Side-chain swaps in a minibinder against an acetyltransferase

Target acetyltransferase: MLQFAPILSIQPTLLAPNVKIFTAAHPLNAEERLNGGESGQPVTIGDNCWIGGGAIINPNVTLGNNVVVASGVVVTKSFGDNVLISGCPTRVIKELK

Starting minibinder, 65 residues: SSSMSEAMMRFIELVKSGEVSDDIFSVEDLEQMLRHLRRLASDASDKENARSLSRMVESAKKRQQ

In silico complex, binder last:
């Protein structure tokens, strides 16, 4: 899948510079590579989000609506609506409701 | 009326209340957000948020020194 290609975004979501969104996964073993290479693993980012600069969004991650992602973090799992996420590993540090 | 996303407005509120530190964003991100808000500012709430962001930018710059 493509960088900067959220699957669902109708409302303003602000992506700061150098945000990288990975939609391809590398096979973990040689047999998977021989049988067809990479599979697409989509990334979905909802509406009204703010993604800090330099953040990396791993494949197969879904972010809900109204999510704040701190600068420079690597998002390795999905998060629901109305959360501020940061840290290493990334976690909810505050609910935004 | 809001010229910012709800997430951005809520973040600013949480920093003002002391519940969230303003160091989770880089200076560059805060400056970009401030420029964005100033372009779109339309009411007193937007102007107050711009002042809050300006203070956050100055604080972040001091941390870089």
């Amino acid at each position: 899948m493509l960088q900067f290609a959220p699957i669902l975004s109708i409302q303003p979501t602000l992506l700061a510079p150098n945000v990288k969104i990975f939609t391809a996964a590398h096979p973990l073993n040689a047999e998977e590579r021989l049988n067809g290479g990479e599979s697409g693993q989509p990334v979905t980012i909802g509406d009204n989000c703010w993604i800090g600069g330099g953040a990396i969004i791993n494949p197969n991650v879904t972010l809900g609506n109204n999510v704040v992602v701190a600068s420079g973090v690597v998002v390795t799992k999905s998060f629901g609506d109305n959360v501020l996420i940061s840290g290493c590993p990334t976690r909810v540090i505050k609910e935004l409701k | 009326s809001s010229s910012m996303s709800e997430a951005m407005m809520r973040f600013i509120e949480l920093v003002k209340s002391g519940e969230v530190s303003d160091d989770i964003f880089s200076v560059e991100d805060l400056e970009q957000m401030l420029r964005h808000l100033r372009r779109l500012a339309s009411d007193a709430s937007d102007k107050e948020n711009a002042r809050s962001l300006s203070r956050m930018v100055e604080s972040a710059k001091k941390r870089q020194q």

The site combines target strands, which carry V68, L84 and K94, with target loops, which carry N48, W50, G52, G53 and S71. The binder meets it with its N-terminal loop, its first two helices and the loop between them. All structures and outcomes here are computed, not measured, so each verdict on binding is a prediction from scoring a modeled interface. Each trial makes a swap in the working design, the best binder so far, and is compared with it.

1. What does D29W, in the binder's second helix, do? It gives a much poorer predicted binder. D29 lies against target G52 and hydrogen-bonds to target S71 and the backbone of G53, whereas the tryptophan variant cannot be placed with confidence. A bulky indole probably fits badly where a short polar group approaches the target's main chain. D29 stays.

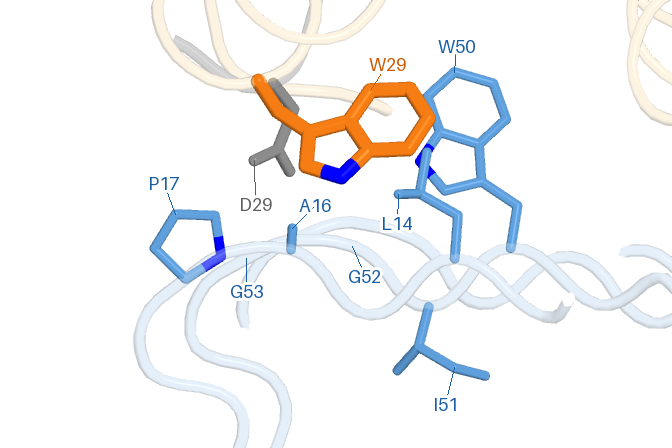
D29W laid onto the earlier design's pose, with the old side chain gray, the new one orange and target residues, including W50, G52 and G53, blue. Throughout, dashed lines are the polar contacts of just the one model drawn; only those that persist from model to model count as bonds in the text.

2. How does S26N, in the loop between the helices, fare? It is about level by the score and is not kept. The hydrogen bond to target S71 comes from the binder's backbone, so it survives the change of side chain. Asparagine adds some packing against S71, while binder I24 loses touch with target A70.

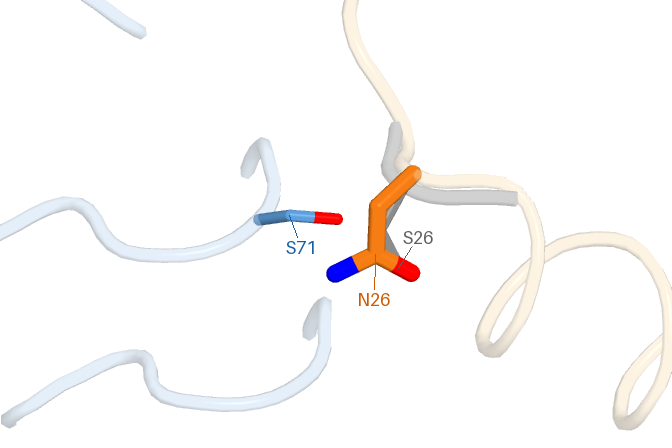
S26N beside target S71.

3. What follows from V20K, earlier in that loop? The variant is expected to be a far weaker binder. V20 rests against target L84 and K94, and with lysine no reliable bound arrangement emerges. The likely trouble is that a compact nonpolar contact gives way to a positive charge next to the target's own lysine. Valine remains.

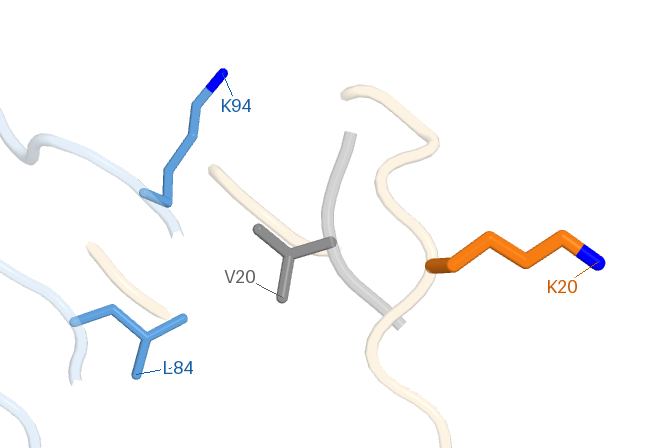
V20K with target L84 and K94.

4. Does E6L, in the first helix, change the prediction? Hardly: it is about as good a predicted binder as the working design. Glutamate only grazes target N48 and N66, and leucine sits more fully against them. A hydrocarbon may gain little from covering these polar amides. The swap is left behind.

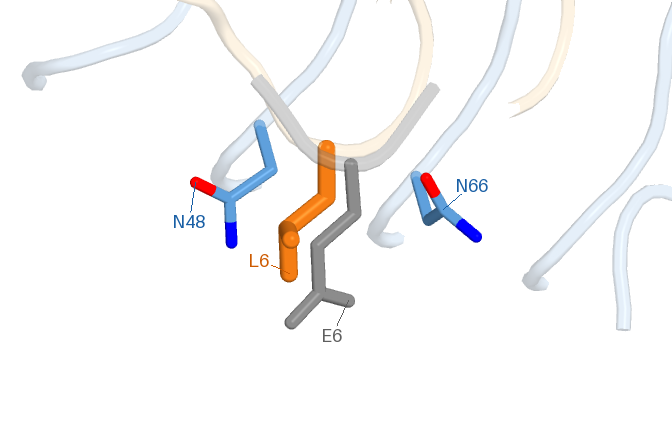
E6L near target N48 and N66.

5. What comes of F25Y, in the connecting loop? It is far inferior by the score. F25 nestles against target W50, G52 and V68, but the tyrosine variant has no dependable placement. Since tyrosine adds only a hydroxyl, this largely nonpolar patch seems to lack the room or the hydrogen-bond partner that the group needs. Phenylalanine is retained.

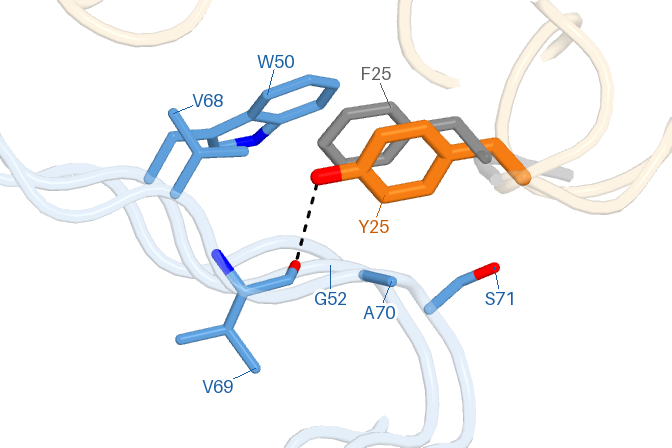
F25Y among target W50, G52, V68 and A70.

6. How does the first helix take R10P? The result is a poorer predicted binder, so R10 stays. Arginine lies along target L96 and hydrogen-bonds to the backbone of target L96 and K97. The proline variant's position is uncertain. Proline cannot donate such bonds and also tends to distort a helix, and either effect could account for the loss.

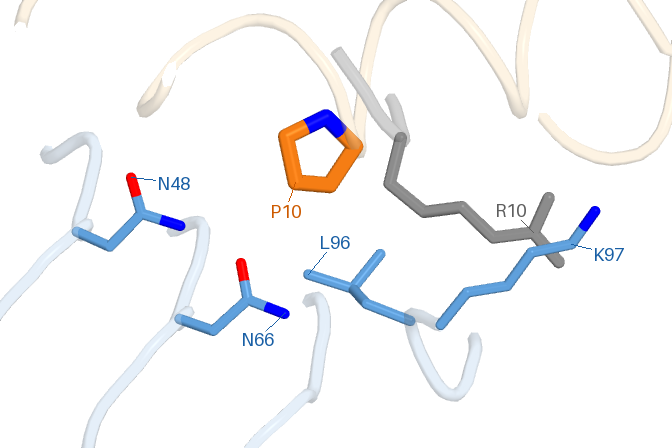
R10P with target N66, L96 and K97.

7. What is the effect of Q32S, in the second helix? Expected binding is essentially unchanged. Glutamine leans on target P17, while the shorter serine just brushes target I7 and P17. The glutamine contact therefore appears to be worth little, though serine offers no gain and is not adopted.

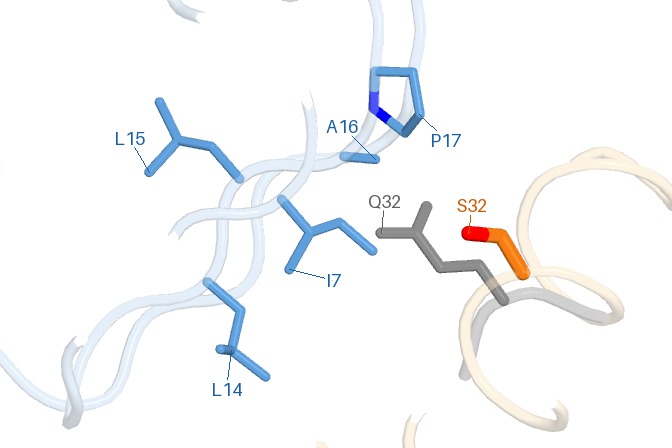
Q32S near target I7, A16 and P17.

8. Where does D29Y leave the design? It is expected to be a much weaker binder and is dropped. Aspartate's hydrogen bonds to target G53 and S71 give way to a complex that cannot be modeled confidently. Tyrosine can hydrogen-bond, but its hydroxyl sits beyond a large ring that, like tryptophan's, is probably too bulky here.

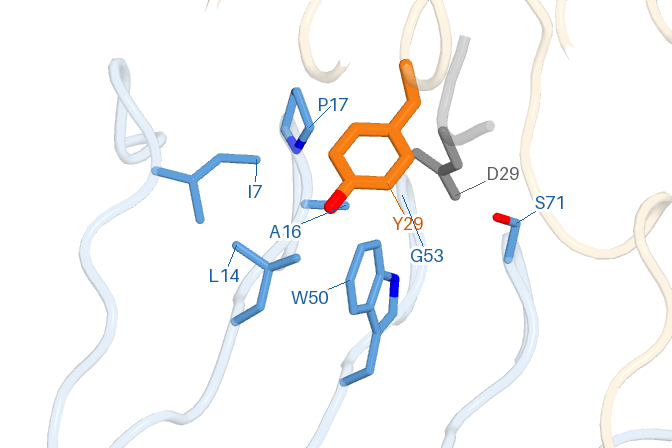
D29Y with target P17, W50, G53 and S71.

9. And what of D29N, at the same position? It is inferior by the score, though less so than the aromatic swaps. Asparagine is close to aspartate in size, yet its arrangement against target G52, G53 and S71 is also in doubt. Size alone thus seems insufficient: the charged carboxylate may be the better acceptor for the target's hydrogen-bond donors. D29 is kept.

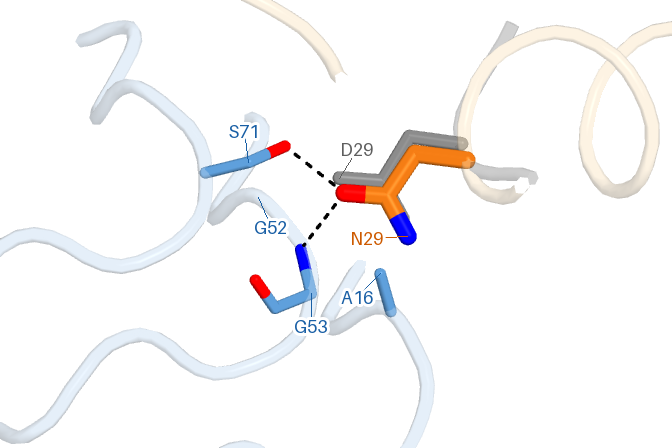
D29N beside target G52, G53 and S71.

10. What happens with L14A, in the binder's first helix? It makes a poorer predicted binder. Leucine reaches target K94, whereas alanine holds no consistent contact with the target. Lysine has a long hydrocarbon stem beneath its charge, and leucine plausibly supplies a nonpolar partner that a methyl group is too short to replace. Leucine stays.

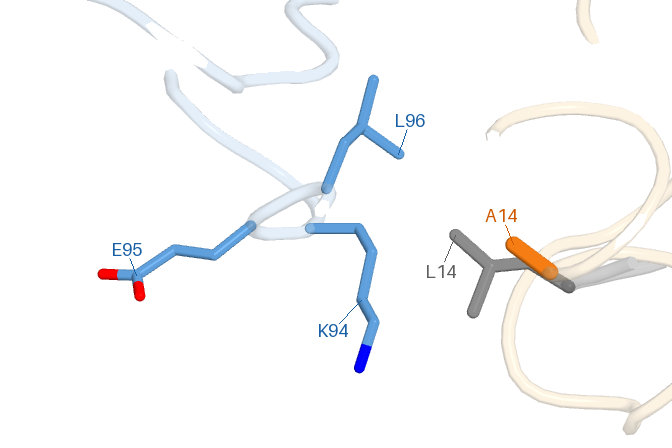
Binder L14A with target K94, E95 and L96.

11. How does S5N, in the N-terminal loop, compare? It is a better predicted binder. Serine simply rests on target N48. Asparagine keeps that contact, meets target L14 and hydrogen-bonds to the backbone of target P12 and C49, while binder F25 picks up target A70. The longer polar side chain probably helps by reaching main-chain groups that serine cannot. S5N enters the working design.

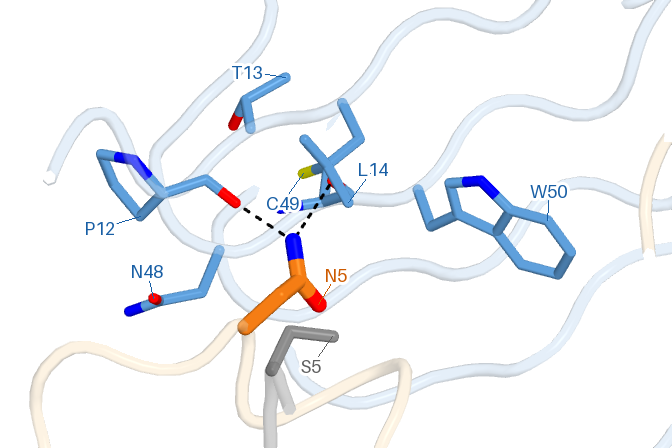
S5N among target P12, L14, N48 and C49.

12. Does I24V, in the connecting loop, matter? The variant roughly ties with the working design by the score. Valine retains the contact with target A70 and the main-chain hydrogen bond with target S71, but gives up target L84. Elsewhere, binder L14 gains target L96. A slightly smaller branched residue seems tolerable while the backbone pairing holds. I24 remains.

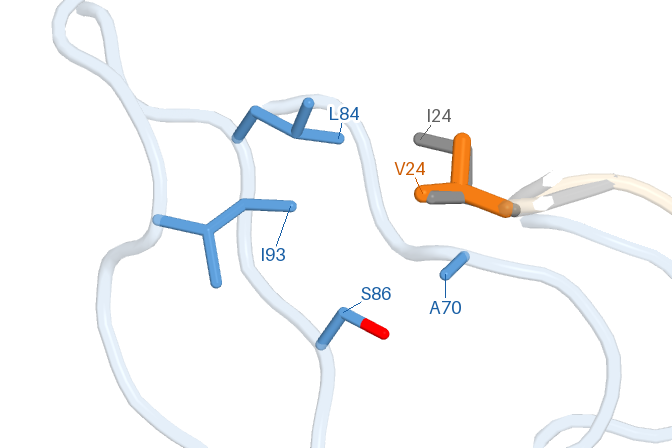
I24V with target A70, L84 and I93.

13. What does N5F do in the N-terminal loop? The variant is expected to be a weaker binder. Asparagine's hydrogen bonds to target P12 and C49 vanish, along with its packing on target L14 and N48, and phenylalanine finds no lasting contact. Binder M4 now meets target P12, evidently without making up the loss. Position 5 appears to reward hydrogen bonding over bulk, and N5 stays.

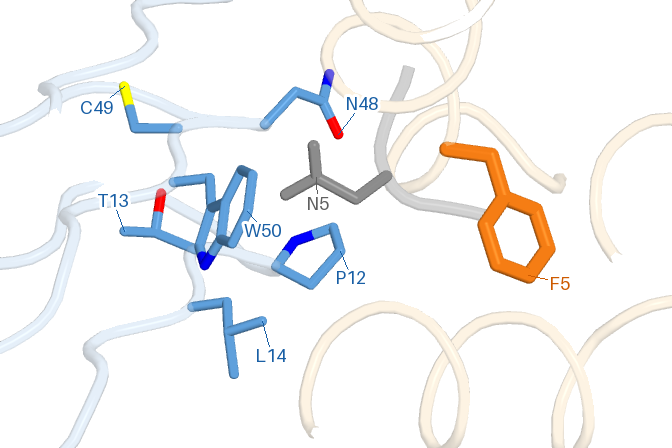
N5F near target P12, N48 and C49.

14. How does M4W, next door, turn out? It is inferior by the score and is discarded. Methionine scarcely reaches target N48, while tryptophan settles against target L14. The contacts do not explain the decline, but they show that a new contact need not improve a design.

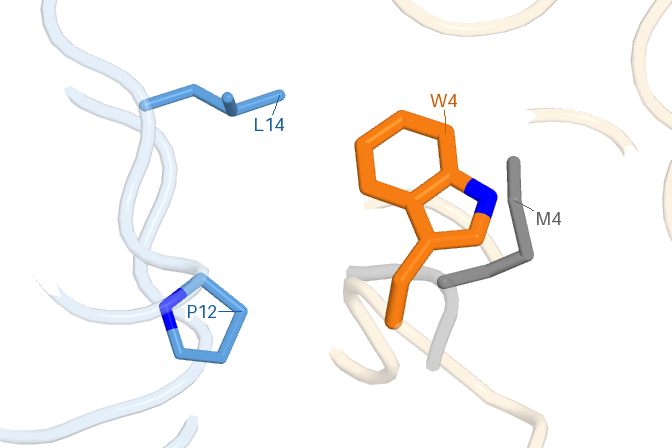
M4W with target P12 and L14.

15. What results from F25P, in the connecting loop? This is a far poorer predicted binder. In the working design, F25 spans target W50, G52, V68, V69 and A70, but with proline the binder has no trustworthy placement. Proline removes the aromatic ring and may also bend the loop whose neighboring backbone bonds to target S71. F25 stays.

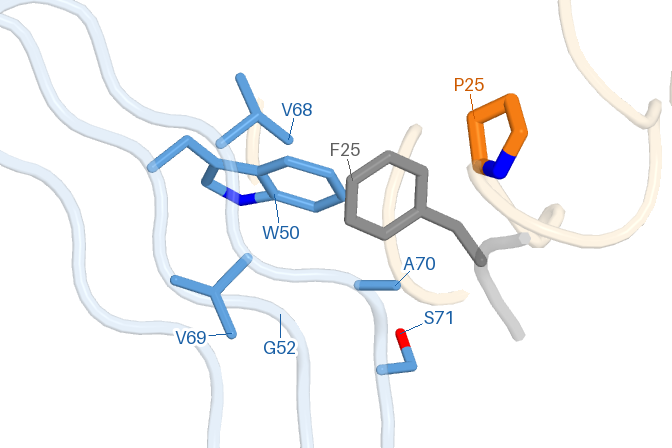
F25P among target W50, G52, V68, V69 and A70.

16. How does F11T, in the first helix, perform? Predicted binding is much the same. Although F11 lies against target W50 and L84 in the starting model, in the working design it merely skims L84. Threonine touches target W50, and binder F25 loses target V69. The ring at position 11 looks dispensable in this setting, but the swap is not carried forward.

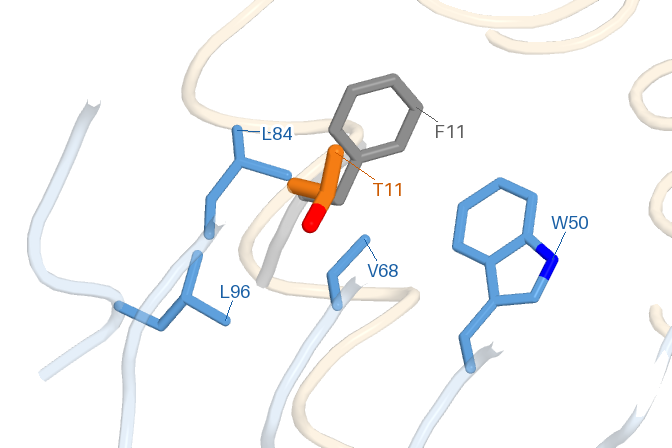
F11T with target W50, V68 and L84.

17. What about S3N, near the binder's N-terminus? It is superior by the score and joins S5N in the working design. Serine makes no persistent contact with the target, and asparagine only just reaches target P12. So faint a contact does not explain the gain.

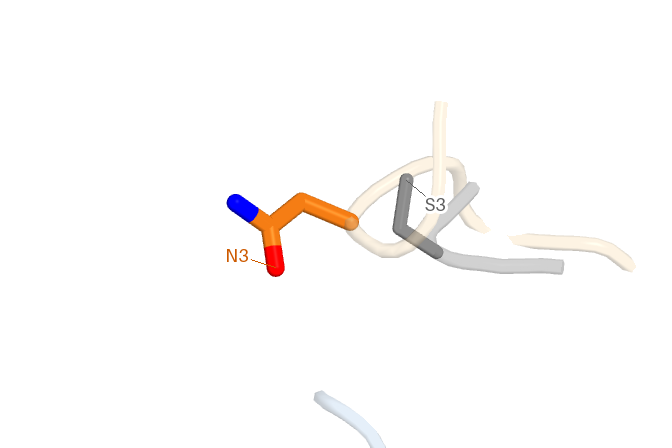
A close-up of S3N, with no target residue near enough to be drawn.

18. What does Q32L do in the second helix? The variant is expected to be a much stronger binder, and the swap is kept. In the working design, glutamine makes only glancing contact with target A16, P17 and W50, whereas leucine packs against A16 and W50. Serine makes little difference here, so the gain probably comes from covering a nonpolar patch that neither polar residue uses well.

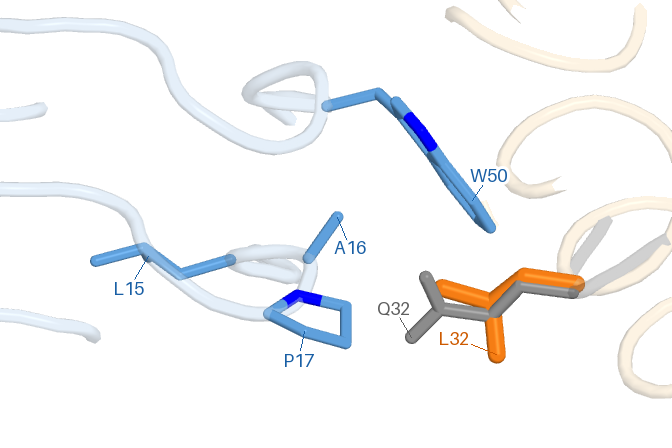
Q32L beside target A16, P17 and W50.

The best design overall carries S3N, S5N and Q32L. It is a far better predicted binder than the start, and its interface is modeled with confidence.

Final minibinder: SSNMNEAMMRFIELVKSGEVSDDIFSVEDLELMLRHLRRLASDASDKENARSLSRMVESAKKRQQ

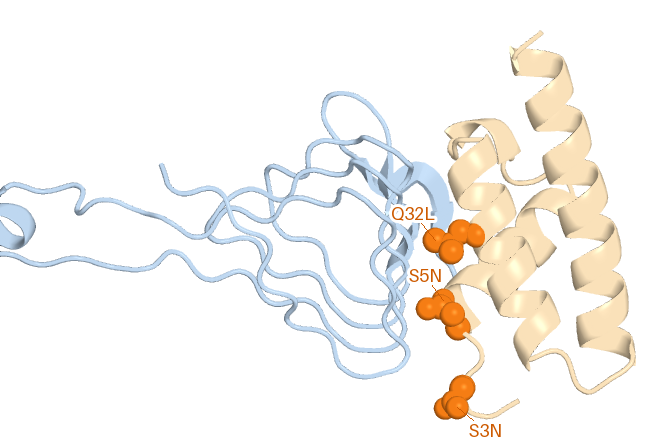
The whole final complex, with the target pale blue, the binder pale orange and the side chains that differ from the start as orange spheres.

The predictions favor a binder that surrounds target W50 with nonpolar side chains. Phenylalanine at binder position 25 covers the patch from target W50 to V68 and A70, and leucine at 32 bridges target A16 and W50. Binder M8, M33 and H36 also touch W50 in the final model, though no trial tests them. Toward target L84 and K94, the predictions favor aliphatic residues with enough reach, leucine at binder position 14 and valine at 20, beside an untested salt bridge from binder E19 to target K94.

The favored polar residues hydrogen-bond to the target's backbone: asparagine at binder position 5, arginine at 10 and aspartate at 29. Asparagine is also preferred at 3, for unclear reasons. Binder positions 24 and 26 bond to target S71 through their main chain and, like 6 and 11, tolerate the swaps tried. What the predictions disfavor in the binder is proline at 10 or 25, tyrosine at 25, lysine at 20, alanine at 14, the large aromatics tried at 4, 5 and 29, and even a neutral amide in place of the carboxylate at 29.